Researcher: The target is the acyl carrier protein of Eubacterium cellulosolvens, and the binder is a nanobody.

Target sequence: MLDTLQKIVAEILRLDYREVLPESTFFCDLGADSLDLYQIMIRVGEQFHIAISSEEFERVTTVSDVVDLIQKEVN

Starting nanobody: EVQLVESGGGLVQPGGSLRLSCAASGRTSSIRYMGWYRQAPGKGRELVAGIVTYNDFKGYADSVKGRFTISRDNAKNTLYLQMNSLRPEDTAVYYCAFGESVEALSRAEDWDYWGQGTLVTVSS

The two are predicted to dock like this:
Amino acid sequence: MLDTLQKIVAEILRLDYREVLPESTFFCDLGADSLDLYQIMIRVGEQFHIAISSEEFERVTTVSDVVDLIQKEVN
Amino acid sequence: EVQLVESGGGLVQPGGSLRLSCAASGRTSSIRYMGWYRQAPGKGRELVAGIVTYNDFKGYADSVKGRFTISRDNAKNTLYLQMNSLRPEDTAVYYCAFGESVEALSRAEDWDYWGQGTLVTVSS
């Protein structure tokens, strides 16, 4: 799951996927804006077949936060 | 075969509010993404707010977060943009757009249908 998430993030932000680390912050470390993160979360929801609430979205800061959301919803 | 018609634009003082509407007609069953764009004089179109049709998941540009609200009605054929605390820099022609592909959120050219635009002027 992390590998797939890294590739989604890298594609949208135009980064090398190896630059996307679990501890990376979307806004500060990876240079995303709010609409970039919105697009990432839509792709994640489609890829992993999950519904992400606006409250959950607002709490996302790091790549690992998204991993946690995926694991929570899949379970 | 979707047609979009915007309304609700006008002249408003800074700090004021407007509500834009986008009425859709035609076959909308394949539409997965809806958004509002704006284009200021001499600038390119920029995405202001987006909404996903199947779960109403919303996103906003940083320049409008906390001030603008995107929404749809029960019929899901009308898209709205509530604009509060308007600033002179919000002056632009506002367009609604409907898309079938997630790529629309990244690139304006990938949206399938566009409205004609409605002018919003924020000036004292």

Where do they meet?

Modeller: On a largely helical surface, where target L35, Y38 and I42 lie among polar residues such as Q39, R43 and E46. Every structure and binding outcome here is computed, not measured. Numbering is sequential along each chain, and residues are the nanobody's unless called the target's. Each step mutates the template, the best design so far.

Researcher: A104->L enlarges a CDR3 alanine that has no stable target contact. Would you keep it or drop it?

Modeller: Keep it; predicted binding improves, making this the template. L104 rests against target I12, and neighbouring contacts rearrange. The longer side chain probably reaches hydrophobic surface that alanine cannot.

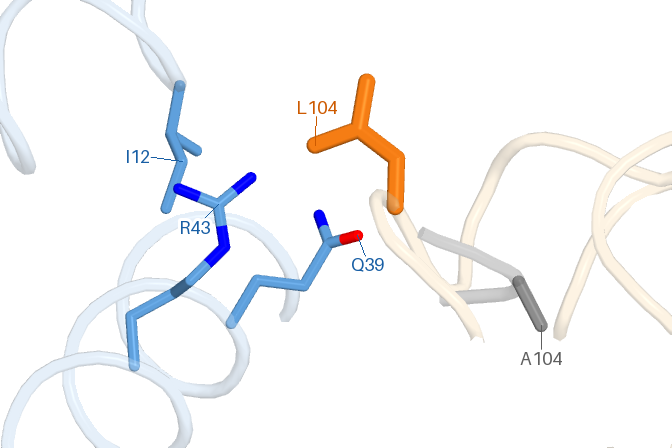
A104->L near target I12, Q39 and R43, with the old binder laid onto the new pose (old side chain gray, new orange, target blue). Dashes in these pictures mark polar contacts in a single prediction; the text counts only contacts that most of the models share.

Researcher: In CDR2, F57 nestles against target Y38, M41, I42 and F57, its backbone hydrogen-bonding to that tyrosine. Is binding better after F57->E, or not?

Modeller: Not. It's predicted to be far worse, with no reliable bound arrangement. This hydrophobic patch likely cannot compensate for burying a charge.

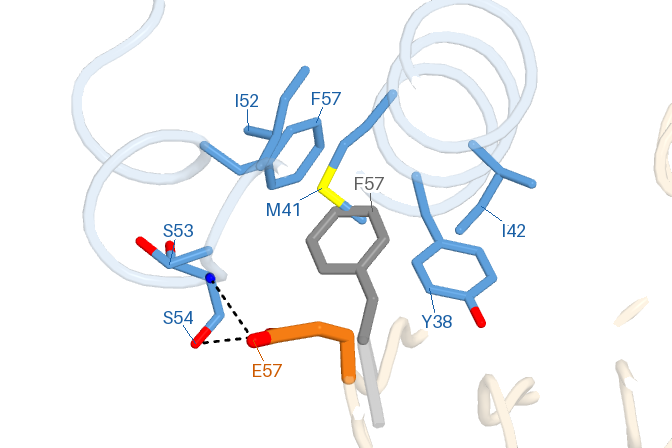
F57->E beside target Y38, M41, I42 and F57.

Researcher: CDR3's L105 lies against target Y38, Q39 and I42, with a backbone hydrogen bond to the glutamine. Could L105->H weaken the interaction?

Modeller: Yes, a large loss is predicted, and the nanobody's placement becomes uncertain. A flat, polar ring may fit poorly where leucine's branched hydrocarbon sits.

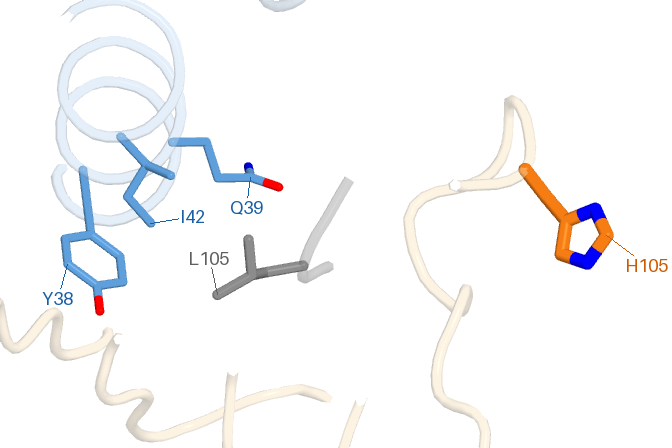
L105->H laid onto the template's pose, with target Y38, Q39 and I42.

Researcher: Y33 in CDR1 hydrogen-bonds to target E46. Would you keep Y33->S or drop it?

Modeller: Drop it; modelled binding suffers. S33 makes no lasting contact, and Y54 also lets go of target E46, despite gains elsewhere. Serine's hydroxyl probably cannot reach far enough.

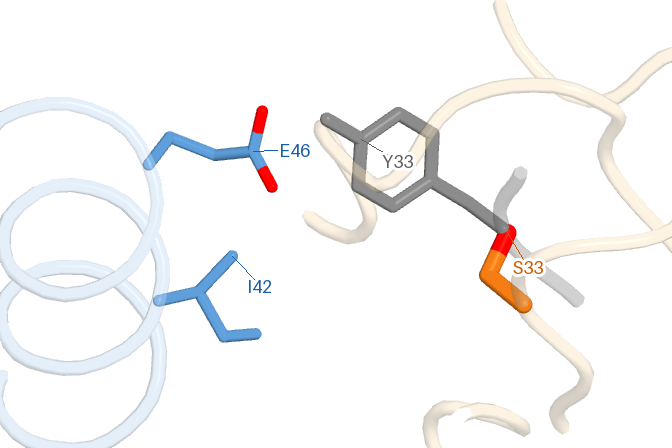
Y33->S with target I42 and E46.

Researcher: K58 in CDR2 only grazes target Y38 and F57. Is binding better after K58->M, or not?

Modeller: Not better; the prediction is about unchanged, so K58 stays. Methionine grazes the same pair, suggesting the charge matters little here.

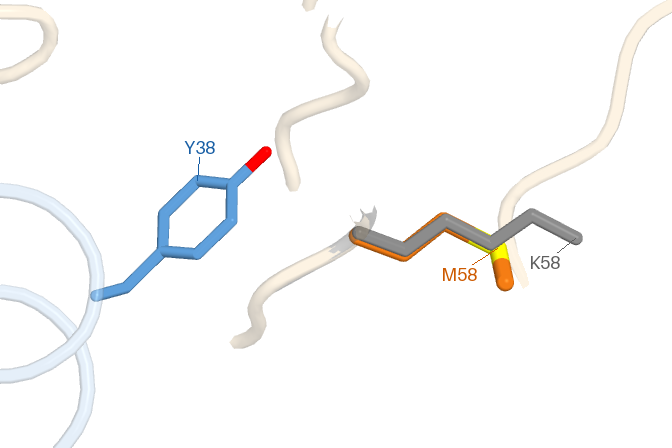
K58->M beside target Y38.

Researcher: F57->W enlarges the ring lying against target Y38, M41, I42 and F57. Could it weaken the interaction?

Modeller: Yes, it's expected to weaken it greatly. Tryptophan keeps those contacts and adds target I52 and S54, but R32 loses its salt bridge to target E46, and G50 its hydrogen bond to target Y38. The bulk may push the surrounding interface out of alignment.

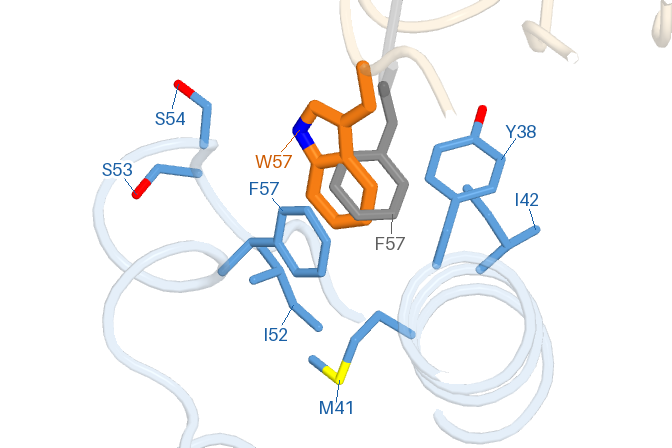
F57->W among target Y38, M41, I42, I52, S54 and F57.

Researcher: L105->G removes the side chain touching target Y38, Q39 and I42. Keep it or drop it?

Modeller: Drop it; predicted binding falls sharply, and no convincing complex emerges. Glycine probably leaves a cavity and loosens the loop.

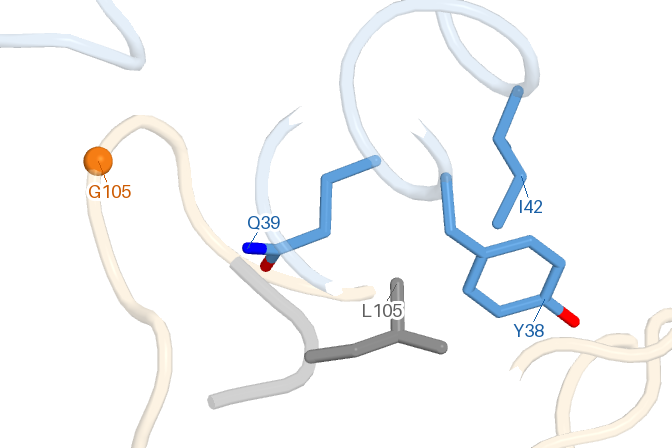
L105->G laid onto the template's pose, with target Y38, Q39 and I42.

Researcher: S106 in CDR3 makes a backbone hydrogen bond to target Q39. Is binding better after S106->R, or not?

Modeller: Better, yes, in the prediction, so the template takes it. R106 forms salt bridges with target D33 and D36 and leans on target L35, though L105 loses its packing against target I42. Arginine seems to suit both surfaces, with a positive tip for the acids and a hydrocarbon stem for the leucine.

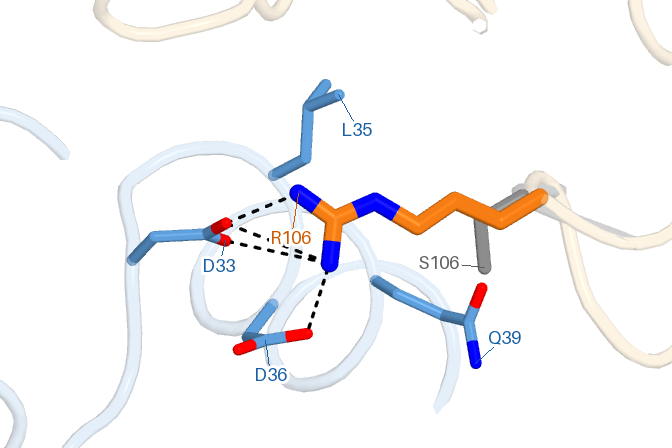
S106->R with target D33, L35, D36 and Q39.

Researcher: L105 now sits against target Y38 and Q39, retaining its backbone hydrogen bond. Could L105->M weaken the interaction?

Modeller: Yes, the computed loss is large. Methionine keeps the same contacts while a few shift elsewhere, so contacts don't readily explain it. Leucine's branched shape may matter beyond its hydrophobicity.

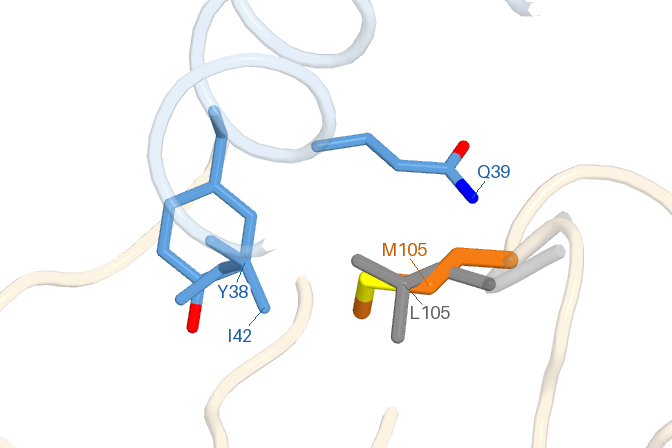
L105->M beside target Y38, Q39 and I42.

Researcher: In this template, L104 only brushes target Q39 and R43. Would you keep L104->Y or drop it?

Modeller: Keep it; predicted binding improves, and Y104 enters the template. It hydrogen-bonds to target E11, while D62 gains packing against target S34. Tyrosine's length and hydroxyl likely secure a partner unavailable to leucine.

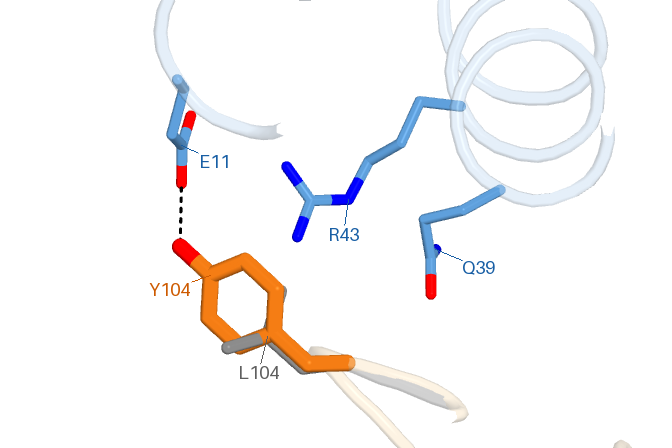
L104->Y with target E11, Q39 and R43.

Researcher: L105 again touches target I42 along with Y38 and Q39. Is binding better after L105->E, or not?

Modeller: Not. It's modelled as far worse, without a dependable pose. A carboxylate probably pays heavily for shedding water in this largely nonpolar spot.

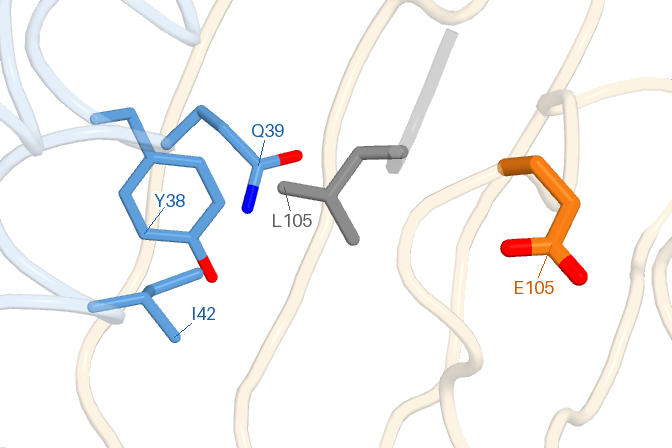
L105->E laid onto the template's pose, with target Y38, Q39 and I42.

Researcher: R106 pairs with target D33 and D36 and touches target L35. Could R106->N weaken the interaction?

Modeller: Yes, severely, by prediction. N106 merely skims target L35, both salt bridges vanish, and K65 loses its hydrogen bond to target S34. Short and neutral, asparagine apparently cannot serve the acidic pair.

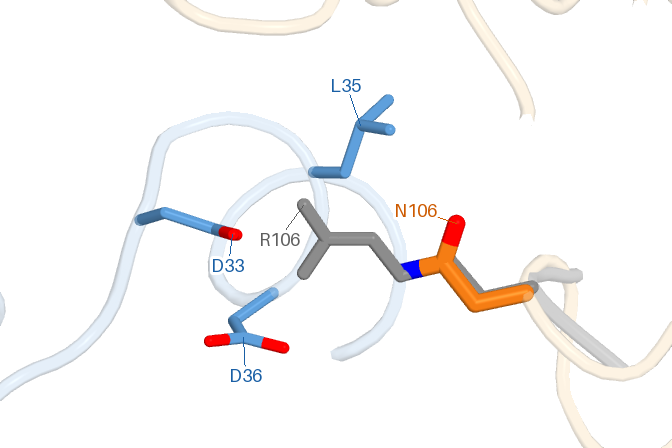
R106->N with target D33, L35 and D36.

Researcher: E100 in CDR3 has no persistent target contact. Would you keep E100->S or drop it?

Modeller: Either way; predicted binding hardly shifts, and the template retains E100. Serine finds no partner either, presumably being too far away.

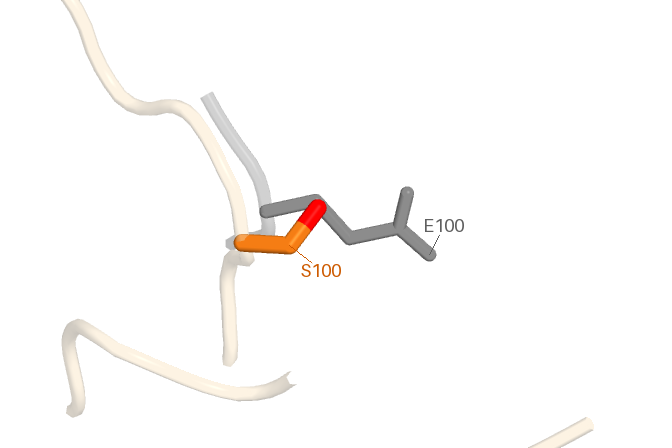
E100->S, with no target residue close enough to draw.

Researcher: G50 in CDR2 hydrogen-bonds through its backbone to target Y38. Is binding better after G50->S, or not?

Modeller: Not better; it's computed as about the same, so G50 stays. Serine keeps the bond and adds packing against that tyrosine, but I51 loses its own bond to it. The changes may cancel.

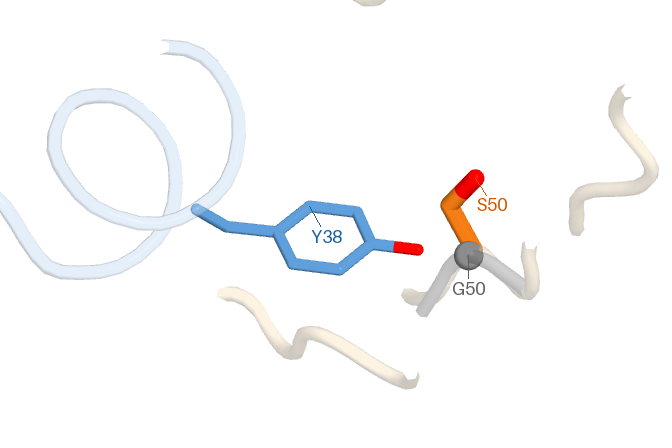
G50->S beside target Y38.

Researcher: G59 in CDR2 lightly touches target L35 and Y38. Could G59->E weaken the interaction?

Modeller: Yes, predicted binding is far weaker, with no trustworthy placement. There may be too little room for a long, charged side chain.

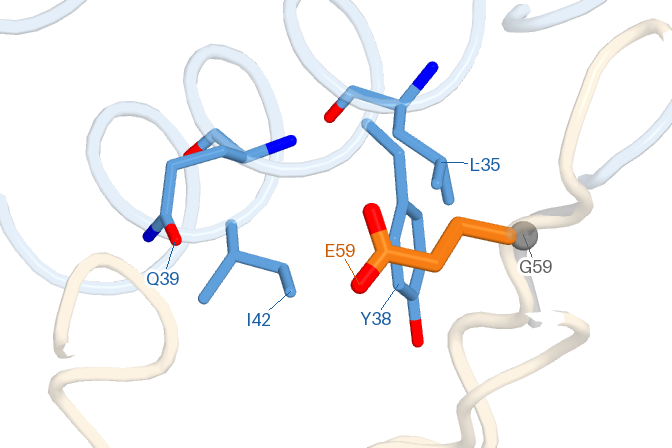
G59->E laid onto the template's pose, with target L35, Y38, Q39 and I42.

Researcher: Y54 in CDR2 rests on target E46 and hydrogen-bonds to it. Keep Y54->T or drop it?

Modeller: Either way; expected binding is similar, and Y54 remains. Threonine makes no stable contact, and R32's salt bridge to target E46 goes too. Those interactions may add little, perhaps because water competes for them.

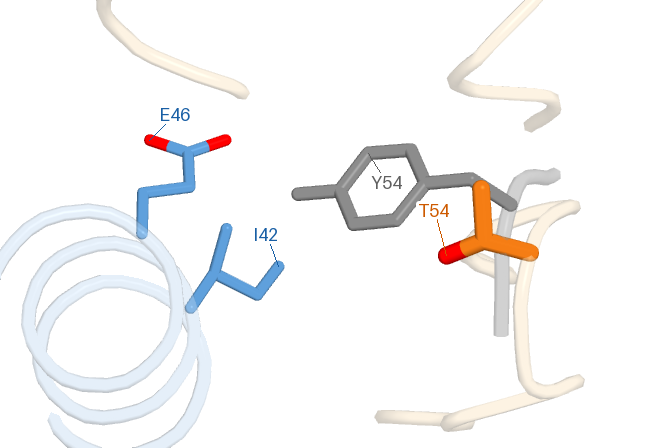
Y54->T with target I42 and E46.

Researcher: V52 in CDR2 presses against target I42. Is binding better after V52->T, or not?

Modeller: Better, yes, as modelled, and T52 joins the template. It touches the same isoleucine. Threonine preserves valine's branched shape while introducing a hydroxyl, but the contacts don't explain the gain.

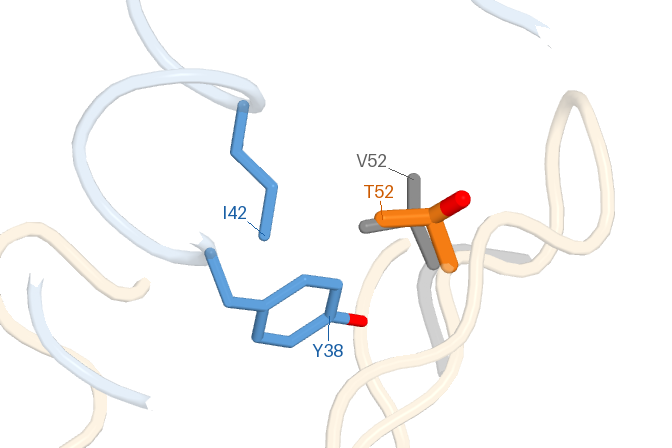
V52->T beside target Y38 and I42.

Researcher: G59->I puts a hydrophobic side chain where glycine grazes target L35 and Y38. Could it weaken the interaction?

Modeller: Yes, a steep drop is predicted. Isoleucine contacts target S34, L35, Y38 and F57, but G50 and I51 lose their backbone bonds to target Y38, and T52 leaves target I42. Since glutamate also fares badly, bulk is the likely shared problem.

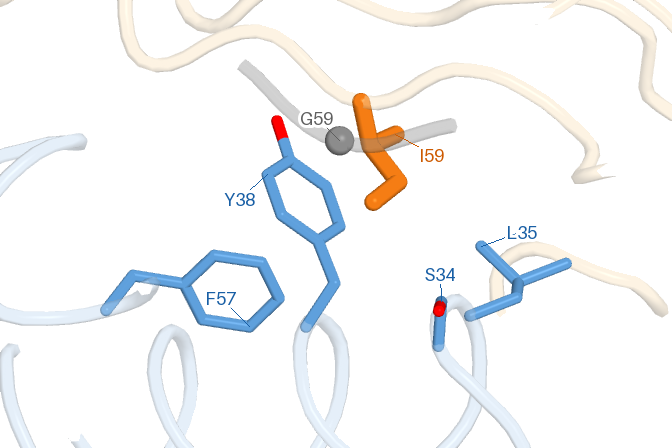
G59->I among target S34, L35, Y38 and F57.

Researcher: Which design comes out best overall?

Modeller: The one carrying V52->T, A104->Y (by way of leucine) and S106->R. It's predicted to bind far better than the start, with a confidently modelled interface.

Final nanobody: EVQLVESGGGLVQPGGSLRLSCAASGRTSSIRYMGWYRQAPGKGRELVAGITTYNDFKGYADSVKGRFTISRDNAKNTLYLQMNSLRPEDTAVYYCAFGESVEYLRRAEDWDYWGQGTLVTVSS

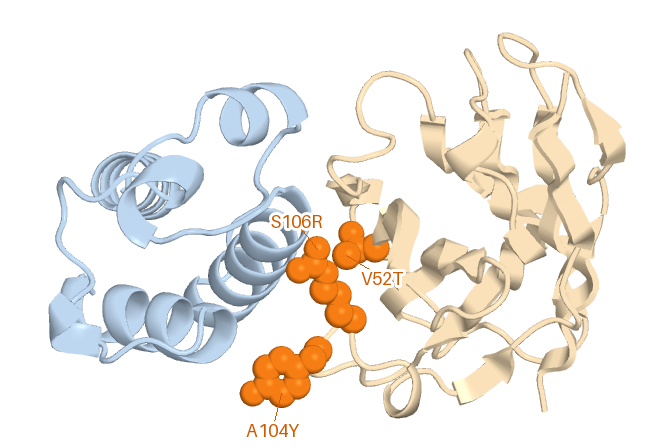
The final complex, with the target pale blue, the nanobody pale orange and side chains that differ from the start as orange spheres.

Researcher: So what does this target want from a binder?

Modeller: The predictions favor a closely fitted hydrophobic centre, with F57 and L105 against target Y38 and I42. Even tryptophan at 57 or methionine at 105 is costly. They also favor glycine at 59, probably to keep the CDR2 backbone within bonding distance of target Y38.

Around that centre, they favor long side chains that reach the target's acids: R106 for target D33 and D36, Y104 for target E11, and Y33 for target E46. Threonine is preferred to valine at 52, while the mutations tried at 50, 54, 58 and 100 make little difference.

Avoid negative charge or extra bulk in the centre, and avoid shortening 33 or 106. Added contacts deserve caution when they displace existing ones.